A nanobody against a TusA family sulfurtransferase

The surface this nanobody covered was mostly beta strand, edged by loops and a short helical stretch, with acidic side chains scattered among hydrophobic ones. It belonged to a sulfurtransferase TusA family protein from Piscirickettsiaceae. All structures and binding outcomes here were computed from modeled interfaces, and none was measured.

The target sequence: MPSIKEHNPKEIIDATGLKCPMPVIKLQQAVRKLAEGEIVSIIFTDPGAEKDIKMWSKINRHHVIESLEEQTQALTSYQIFIKVKSTS

The starting nanobody: QVQLVESGGGLVQAGGSLRLSCAASGFTEYILYMHWYRQAPGKEREWVAAILWAVGTTHYADSVKGRFTISRDNAKNTVYLQMNSLKPEDTAVYYCNVRAYSSGGKRYDYWGQGTQVTVSA

Backbone model:
Amino acid sequence: MPSIKEHNPKEIIDATGLKCPMPVIKLQQAVRKLAEGEIVSIIFTDPGAEKDIKMWSKINRHHVIESLEEQTQALTSYQIFIKVKSTS
Amino acid sequence: QVQLVESGGGLVQAGGSLRLSCAASGFTEYILYMHWYRQAPGKEREWVAAILWAVGTTHYADSVKGRFTISRDNAKNTVYLQMNSLKPEDTAVYYCNVRAYSSGGKRYDYWGQGTQVTVSA
Repeated sequence: MPSIKEHNPKEIIDATGLKCPMPVIKLQQAVRKLAEGEIVSIIFTDPGAEKDIKMWSKINRHHVIESLEEQTQALTSYQIFIKVKSTS
Repeated sequence: QVQLVESGGGLVQAGGSLRLSCAASGFTEYILYMHWYRQAPGKEREWVAAILWAVGTTHYADSVKGRFTISRDNAKNTVYLQMNSLKPEDTAVYYCNVRAYSSGGKRYDYWGQGTQVTVSA
């Protein structure tokens, strides 16, 4: 199994503390600067943003390659890795 | 293998300060957070602080906010806990914890051996 570290994203977006729709807006802005096949990652804490990000990725034909969730006693954090304009 | 080694514990009077270190080695998995936990005699282990490894965002338990600061040095693979204004209630064994992830989101938990912090009245 390839490790998550091997993805080597071009950018990791800190969207923690932001509420919908701000995490997906930041993702859109970052992806404009990326070429096909490049990887971006976003970290966020609003559970509603997970659905937005996955739907946005599907509509724009990006590929969600990893989706991580970690619950601390203070909050739940999510990280999603996305490959730009990838069919697989 | 990830290996976590804590240091910097000791005996200090109330109101004093200590700085804990956790040196990590052998990383093969992806780290989202590095954590500090503590366990006092006869009590459950409790979460103290966390830092998002990639971006540096920090979170704290209410009992330590304003007194403790978590920080990191990515070049040294080390996380720190600066503990100020220590109280006898802070007496505990302090543990470094990492939840690391492999492909498909499989989680692995790693713990250090702990370092003793004793705060005298």

Numbering runs sequentially along each chain, without an antibody scheme. At the start, the binder's CDR1 lay across target L68, E70, S77 and Q79, CDR2 reached I12, D14 and I43, and CDR3 met E66, L68 and E70. Each variant was made from, and compared with, the best design so far, called the parent.

Variant 1. L to G at position 52, T to S at 57 and T to A at 58, all in CDR2, were predicted to be strongly deleterious. In the parent, L52 rested against target I43 and T57 hydrogen bonded to target D14, while T58 made no lasting contact. The variant had no reliable binding pose. Glycine probably left I43 uncovered, though the three mutations could not be separated.

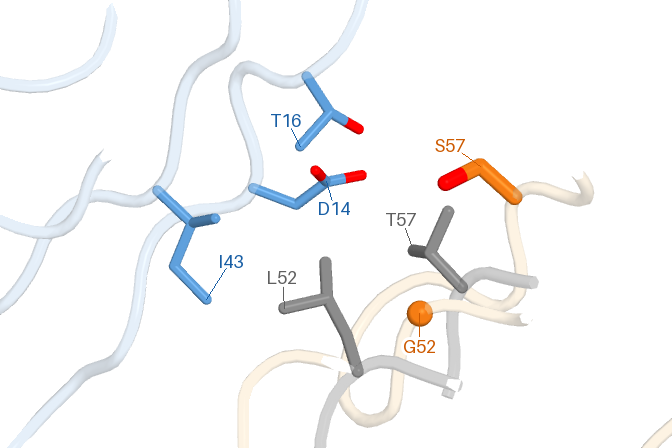
L to G at 52 and T to S at 57 near target D14, T16 and I43, with old side chains gray, new ones orange and target residues blue. Throughout, dashed lines are the polar contacts of just the one model drawn; only those that persist from model to model count as bonds in the text.

Variant 2. Y to Q at position 33 in CDR1, with S to G at 103 in CDR3, was expected to reduce affinity sharply. Y33 had lain against target E70, T72 and S77 and hydrogen bonded to S77, whereas S103 only grazed the target. No convincing complex emerged. Glutamine can hydrogen bond but lacks a broad ring, making it the likelier cause.

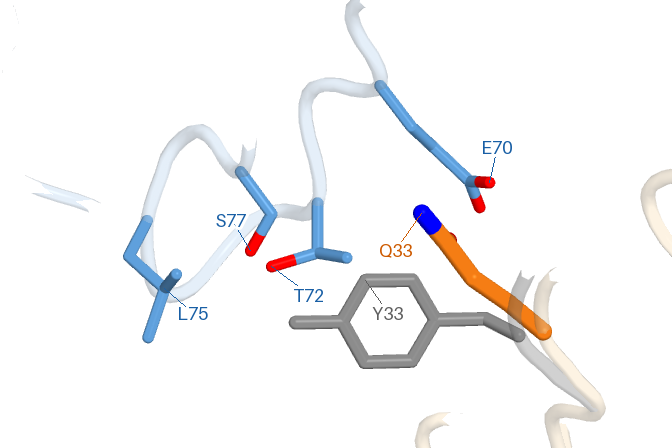
Y to Q at 33, laid onto the parent's pose, with target E70, T72, L75 and S77.

Variant 3. Pairing Y to L at position 33 with L to F at 52 was expected to hurt badly. The model could not place this binder with confidence. Leucine had no hydroxyl to offer target S77, and phenylalanine may have been too bulky beside target I43.

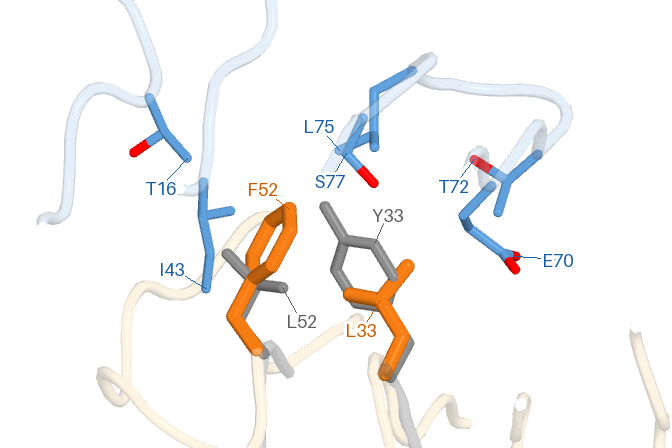
Y to L at 33 and L to F at 52, with target I43, E70, T72 and S77.

Variant 4. In CDR3, Y to Q at position 101, S to L at 102 and S to P at 103 brought a large predicted loss of affinity. Y101 had covered target L68 and E70 and hydrogen bonded to E70; the serines were peripheral. The pose became uncertain, perhaps because the ring was gone or because proline constrained the loop.

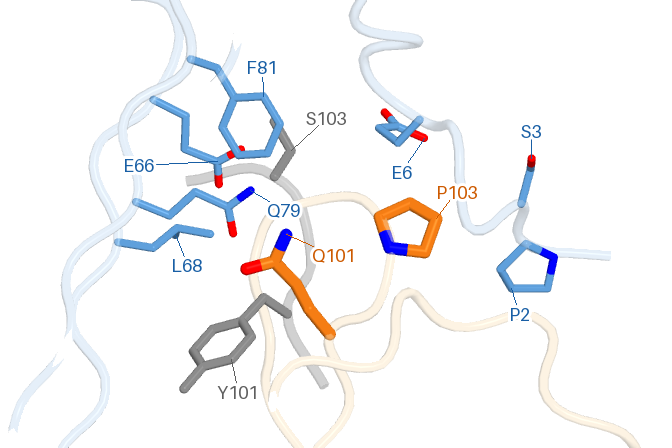
Y to Q at 101 and S to P at 103, with target S3, E66 and L68.

Variant 5. F to W at position 27, L to R at 32 and R to K at 99 were together predicted to be highly deleterious. F27 had only brushed target K5, but L32 had contacted Q79, and R99 had formed a salt bridge with E70 and a hydrogen bond to the Q71 backbone. No dependable pose remained. Burying a charge at 32 may have been costly.

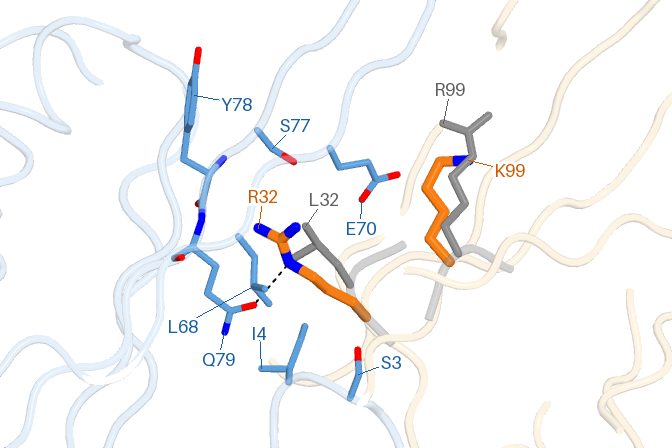
L to R at 32 and R to K at 99, with target L68, E70, S77 and Q79.

Variant 6. On its own, G to A at position 104 was expected to reduce affinity greatly. The glycine backbone had hydrogen bonded to target E66, and the alanine variant gave no trustworthy pose. A methyl group restricts backbone geometry, which might have mattered in this parent, but the contacts did not explain so large an effect.

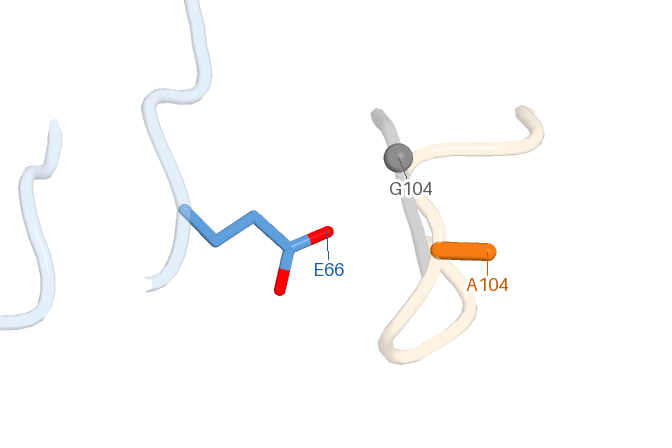
G to A at 104, with target E66.

Variant 7. L to F at position 32, together with V to I at 55, was expected to enhance affinity. Where L32 had touched only target Q79, F32 spread across L68, E70, S77, Y78 and Q79. I55 kept the valine's contacts with target D14 and I43, and binder Y101 gained a hydrogen bond to the E69 backbone. The broad ring lying across the strands was the most plausible benefit, although neither mutation was tested alone. This variant became the parent.

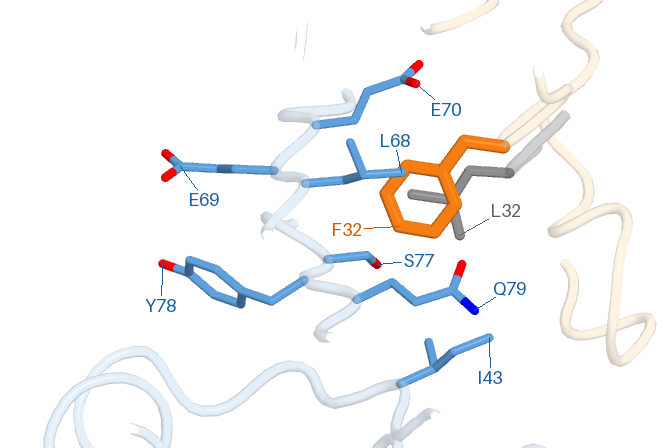
L to F at 32, with target L68, E70, S77, Y78 and Q79.

Variant 8. F to L at position 32, with R to K at 99, was expected to hurt considerably. Leucine still reached target L68, E70 and S77 and added E69, but let go of Y78 and Q79. K99 stayed against E70 without the salt bridge. Binder Y30 lost its hydrogen bond to target Q79 and its contact with I4, engaging H7 instead, while binder F27 traded a backbone bond to K5 for contact with I4. The smaller residue at 32 may have let CDR1 slip.

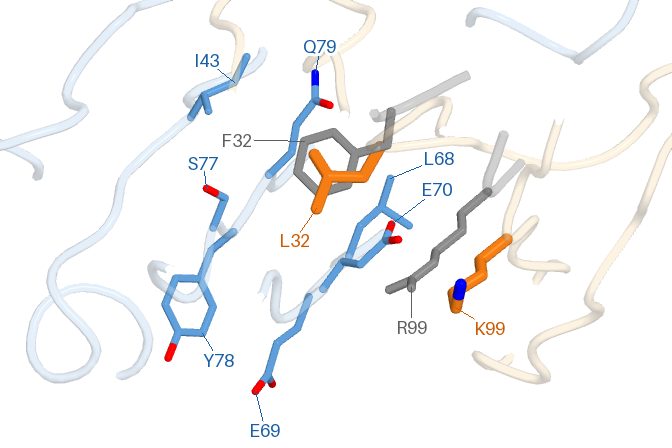
F to L at 32 and R to K at 99, with target L68, E70, Y78 and Q79.

Variant 9. A steep drop in affinity was predicted for F to P at position 27 combined with Y to W at 101. Proline kept the backbone hydrogen bond to target K5. Tryptophan lay against target L68 and E69 but lost the tyrosine's hydrogen bonds to E70 and the E69 backbone, and binder G104 released E66. This suggested that a larger ring could not replace a well-placed hydroxyl.

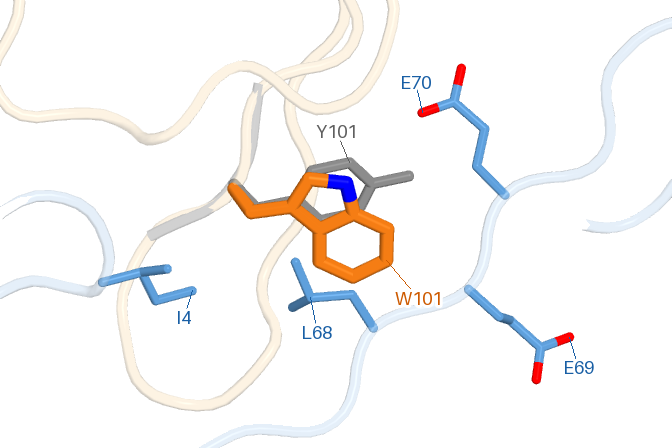
Y to W at 101, with target L68, E69 and E70.

Variant 10. Y to A at position 33, Y to F at 101 and G to S at 104 were predicted to be markedly deleterious. A33 scarcely reached target E70, giving up T72 and S77. F101 kept L68 but made no hydrogen bonds, and S104 lost the backbone bond to E66. Binder S103 gained target S3, but the contacts from F27 to target K5 and L52 to target I43 disappeared. The damage was probably cumulative.

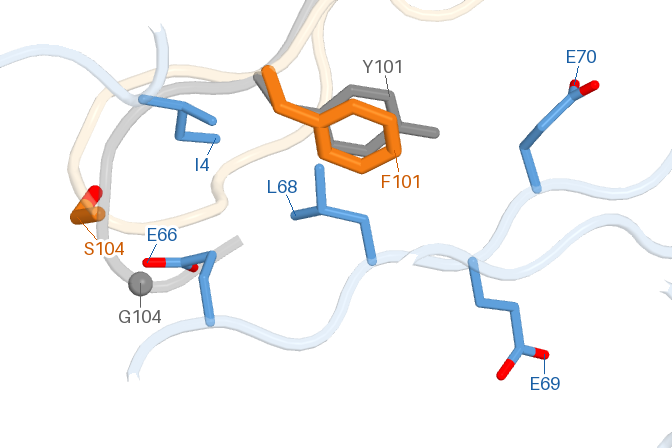
Y to F at 101 and G to S at 104, with target E66, L68, E69 and E70.

Variant 11. Y to F at position 30, F to L at 32 and G to D at 104 were expected to reduce affinity severely. Y30 had nestled among target I4, K5, L68, Q79 and F81, hydrogen bonding to Q79. No credible pose was found. The missing hydroxyl, the smaller side chain at 32 and a negative charge near target E66 could each have contributed.

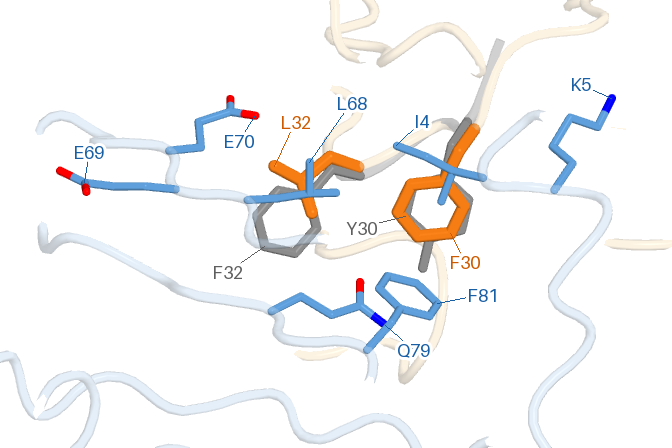
Y to F at 30 and F to L at 32, laid onto the parent's pose, with target I4, L68, Q79 and F81.

Variant 12. The single mutation L to I at position 52 was predicted to be beneficial. Isoleucine, like leucine, sat against target I43, and binder F32 now reached I43 too. Branching closer to the backbone apparently let these hydrophobic groups fit together better without added bulk. This became the new parent.

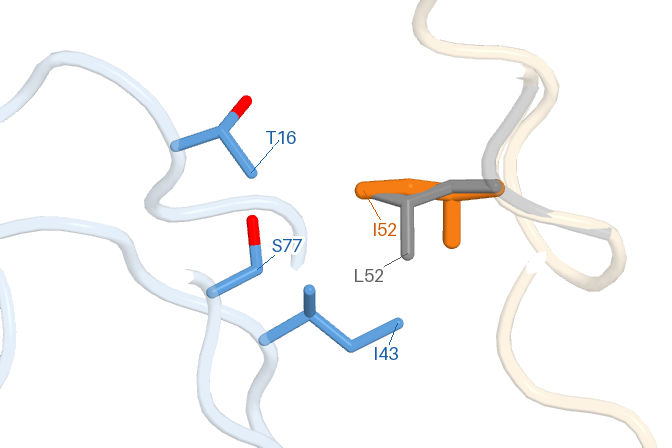
L to I at 52, with target T16, I43 and S77.

Variant 13. Y to R at position 33, with G to L at both 104 and 105, was expected to hurt a great deal. Y33 had contacted target E70 and S77, and both glycine backbones had hydrogen bonded to E66. The binder no longer settled into a clear pose. Any attraction of arginine to E70 was presumably outweighed by losing the ring or crowding the loop.

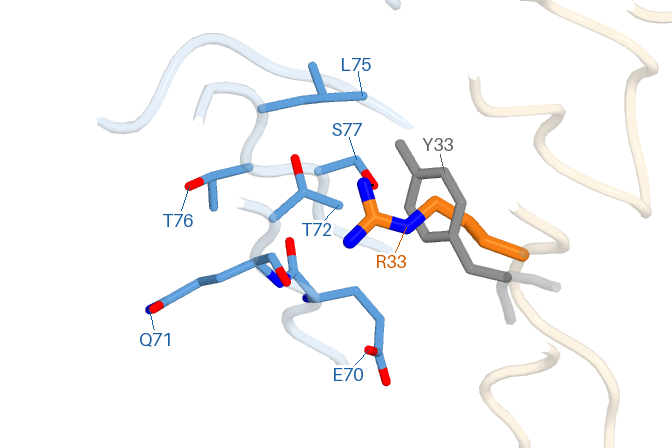
Y to R at 33, with target E70, T72 and S77.

Variant 14. The prediction for Y to L at position 30 plus A to L at 50 was strongly deleterious, with no reliable complex. Leucine at 30 could not hydrogen bond to target Q79 and offered less surface to I4, L68 and F81. A50 had only skimmed target T72, and a larger residue there may have lacked room.

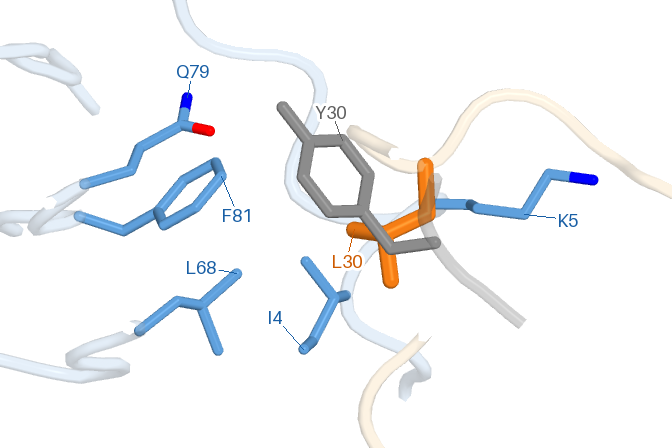
Y to L at 30, laid onto the parent's pose, with target I4, L68, Q79 and F81.

Variant 15. Y to V at position 33 and I to Y at 55 were expected to reduce affinity substantially. The pose was again unresolved. Valine was probably too short to cover target E70 and could not hydrogen bond with its side chain to S77, while tyrosine may have overfilled the space beside target D14 and I43.

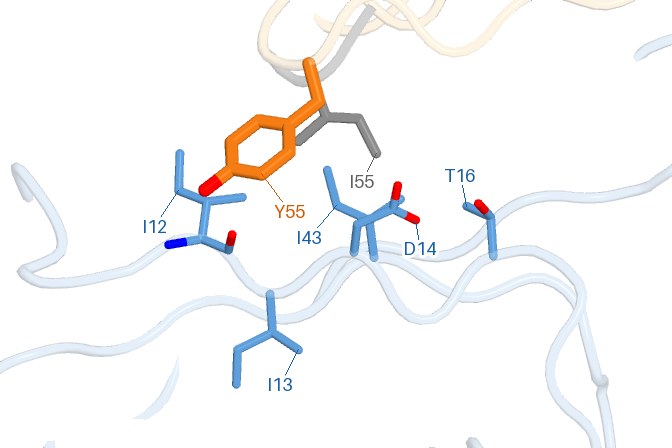
I to Y at 55, laid onto the parent's pose, with target I12, D14 and I43.

Variant 16. R to K at position 99, S to K at 102 and G to A at 104 were expected to help. K99 lay against target E70, as R99 had in this parent, which already lacked the salt bridge. Unlike the loosely placed serine, K102 made a backbone-to-backbone hydrogen bond with target I4. A104 kept the bond to E66 and also nestled against it, although binder G105 lost its own bond there. Binder F32, A54 and Y101 gained contacts with target E69, I12 and E70, respectively. Since alanine at 104 had been predicted to hurt alone, and lysine at 99 had appeared in two unfavorable variants, context seemed to matter. All three mutations were carried forward, with none individually credited.

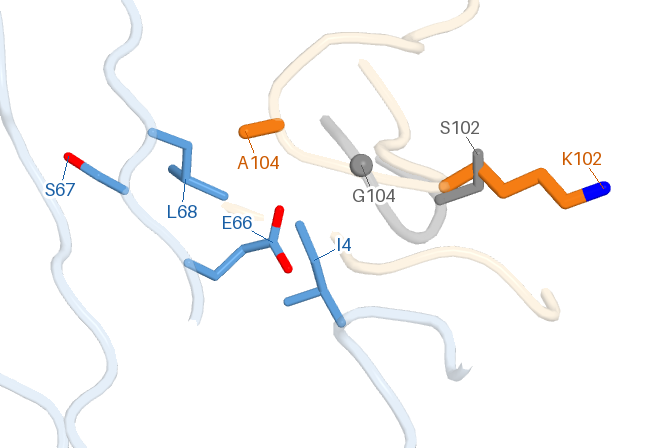
S to K at 102 and G to A at 104, with the parent laid onto the new pose and target I4, E66, S67 and L68.

Variant 16 was the best design overall, with a confidently modeled interface and a predicted affinity far above the start. It carried F32, I52, I55, K99, K102 and A104.

The final sequence: QVQLVESGGGLVQAGGSLRLSCAASGFTEYIFYMHWYRQAPGKEREWVAAIIWAIGTTHYADSVKGRFTISRDNAKNTVYLQMNSLKPEDTAVYYCNVKAYKSAGKRYDYWGQGTQVTVSA

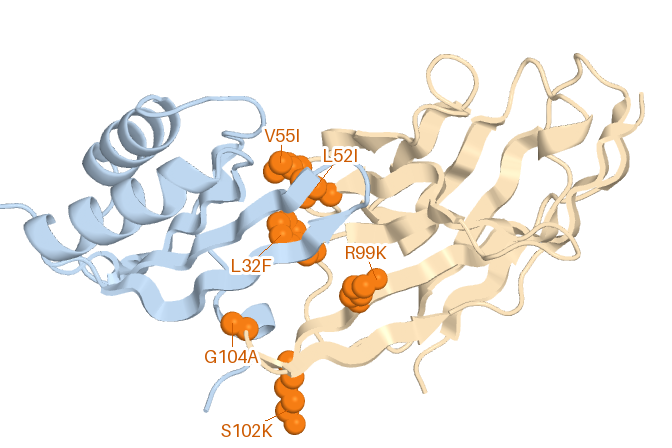
The final complex, with the target pale blue, the binder pale orange and side chains that differ from the start as orange spheres.

On this target, the predictions favored aromatic rings laid across the exposed strands: binder F32 over the patch from I43 to Q79, and tyrosines at 30, 33 and 101 hydrogen bonding to target Q79, S77 and E70, respectively. Every variant replacing one of those tyrosines fared much worse, although each carried other mutations too. Beside target I43, the models preferred isoleucine at binder 52 and accommodated it at 55. Around target E70, the best design kept H35 and a basic residue at 99, while its CDR3 backbone bonded to target I4 and E66, with a small residue at 104. The predictions argued against shrinking the aromatic residues, removing their hydroxyls, or placing bulky side chains at 50, 52, 55 or 104.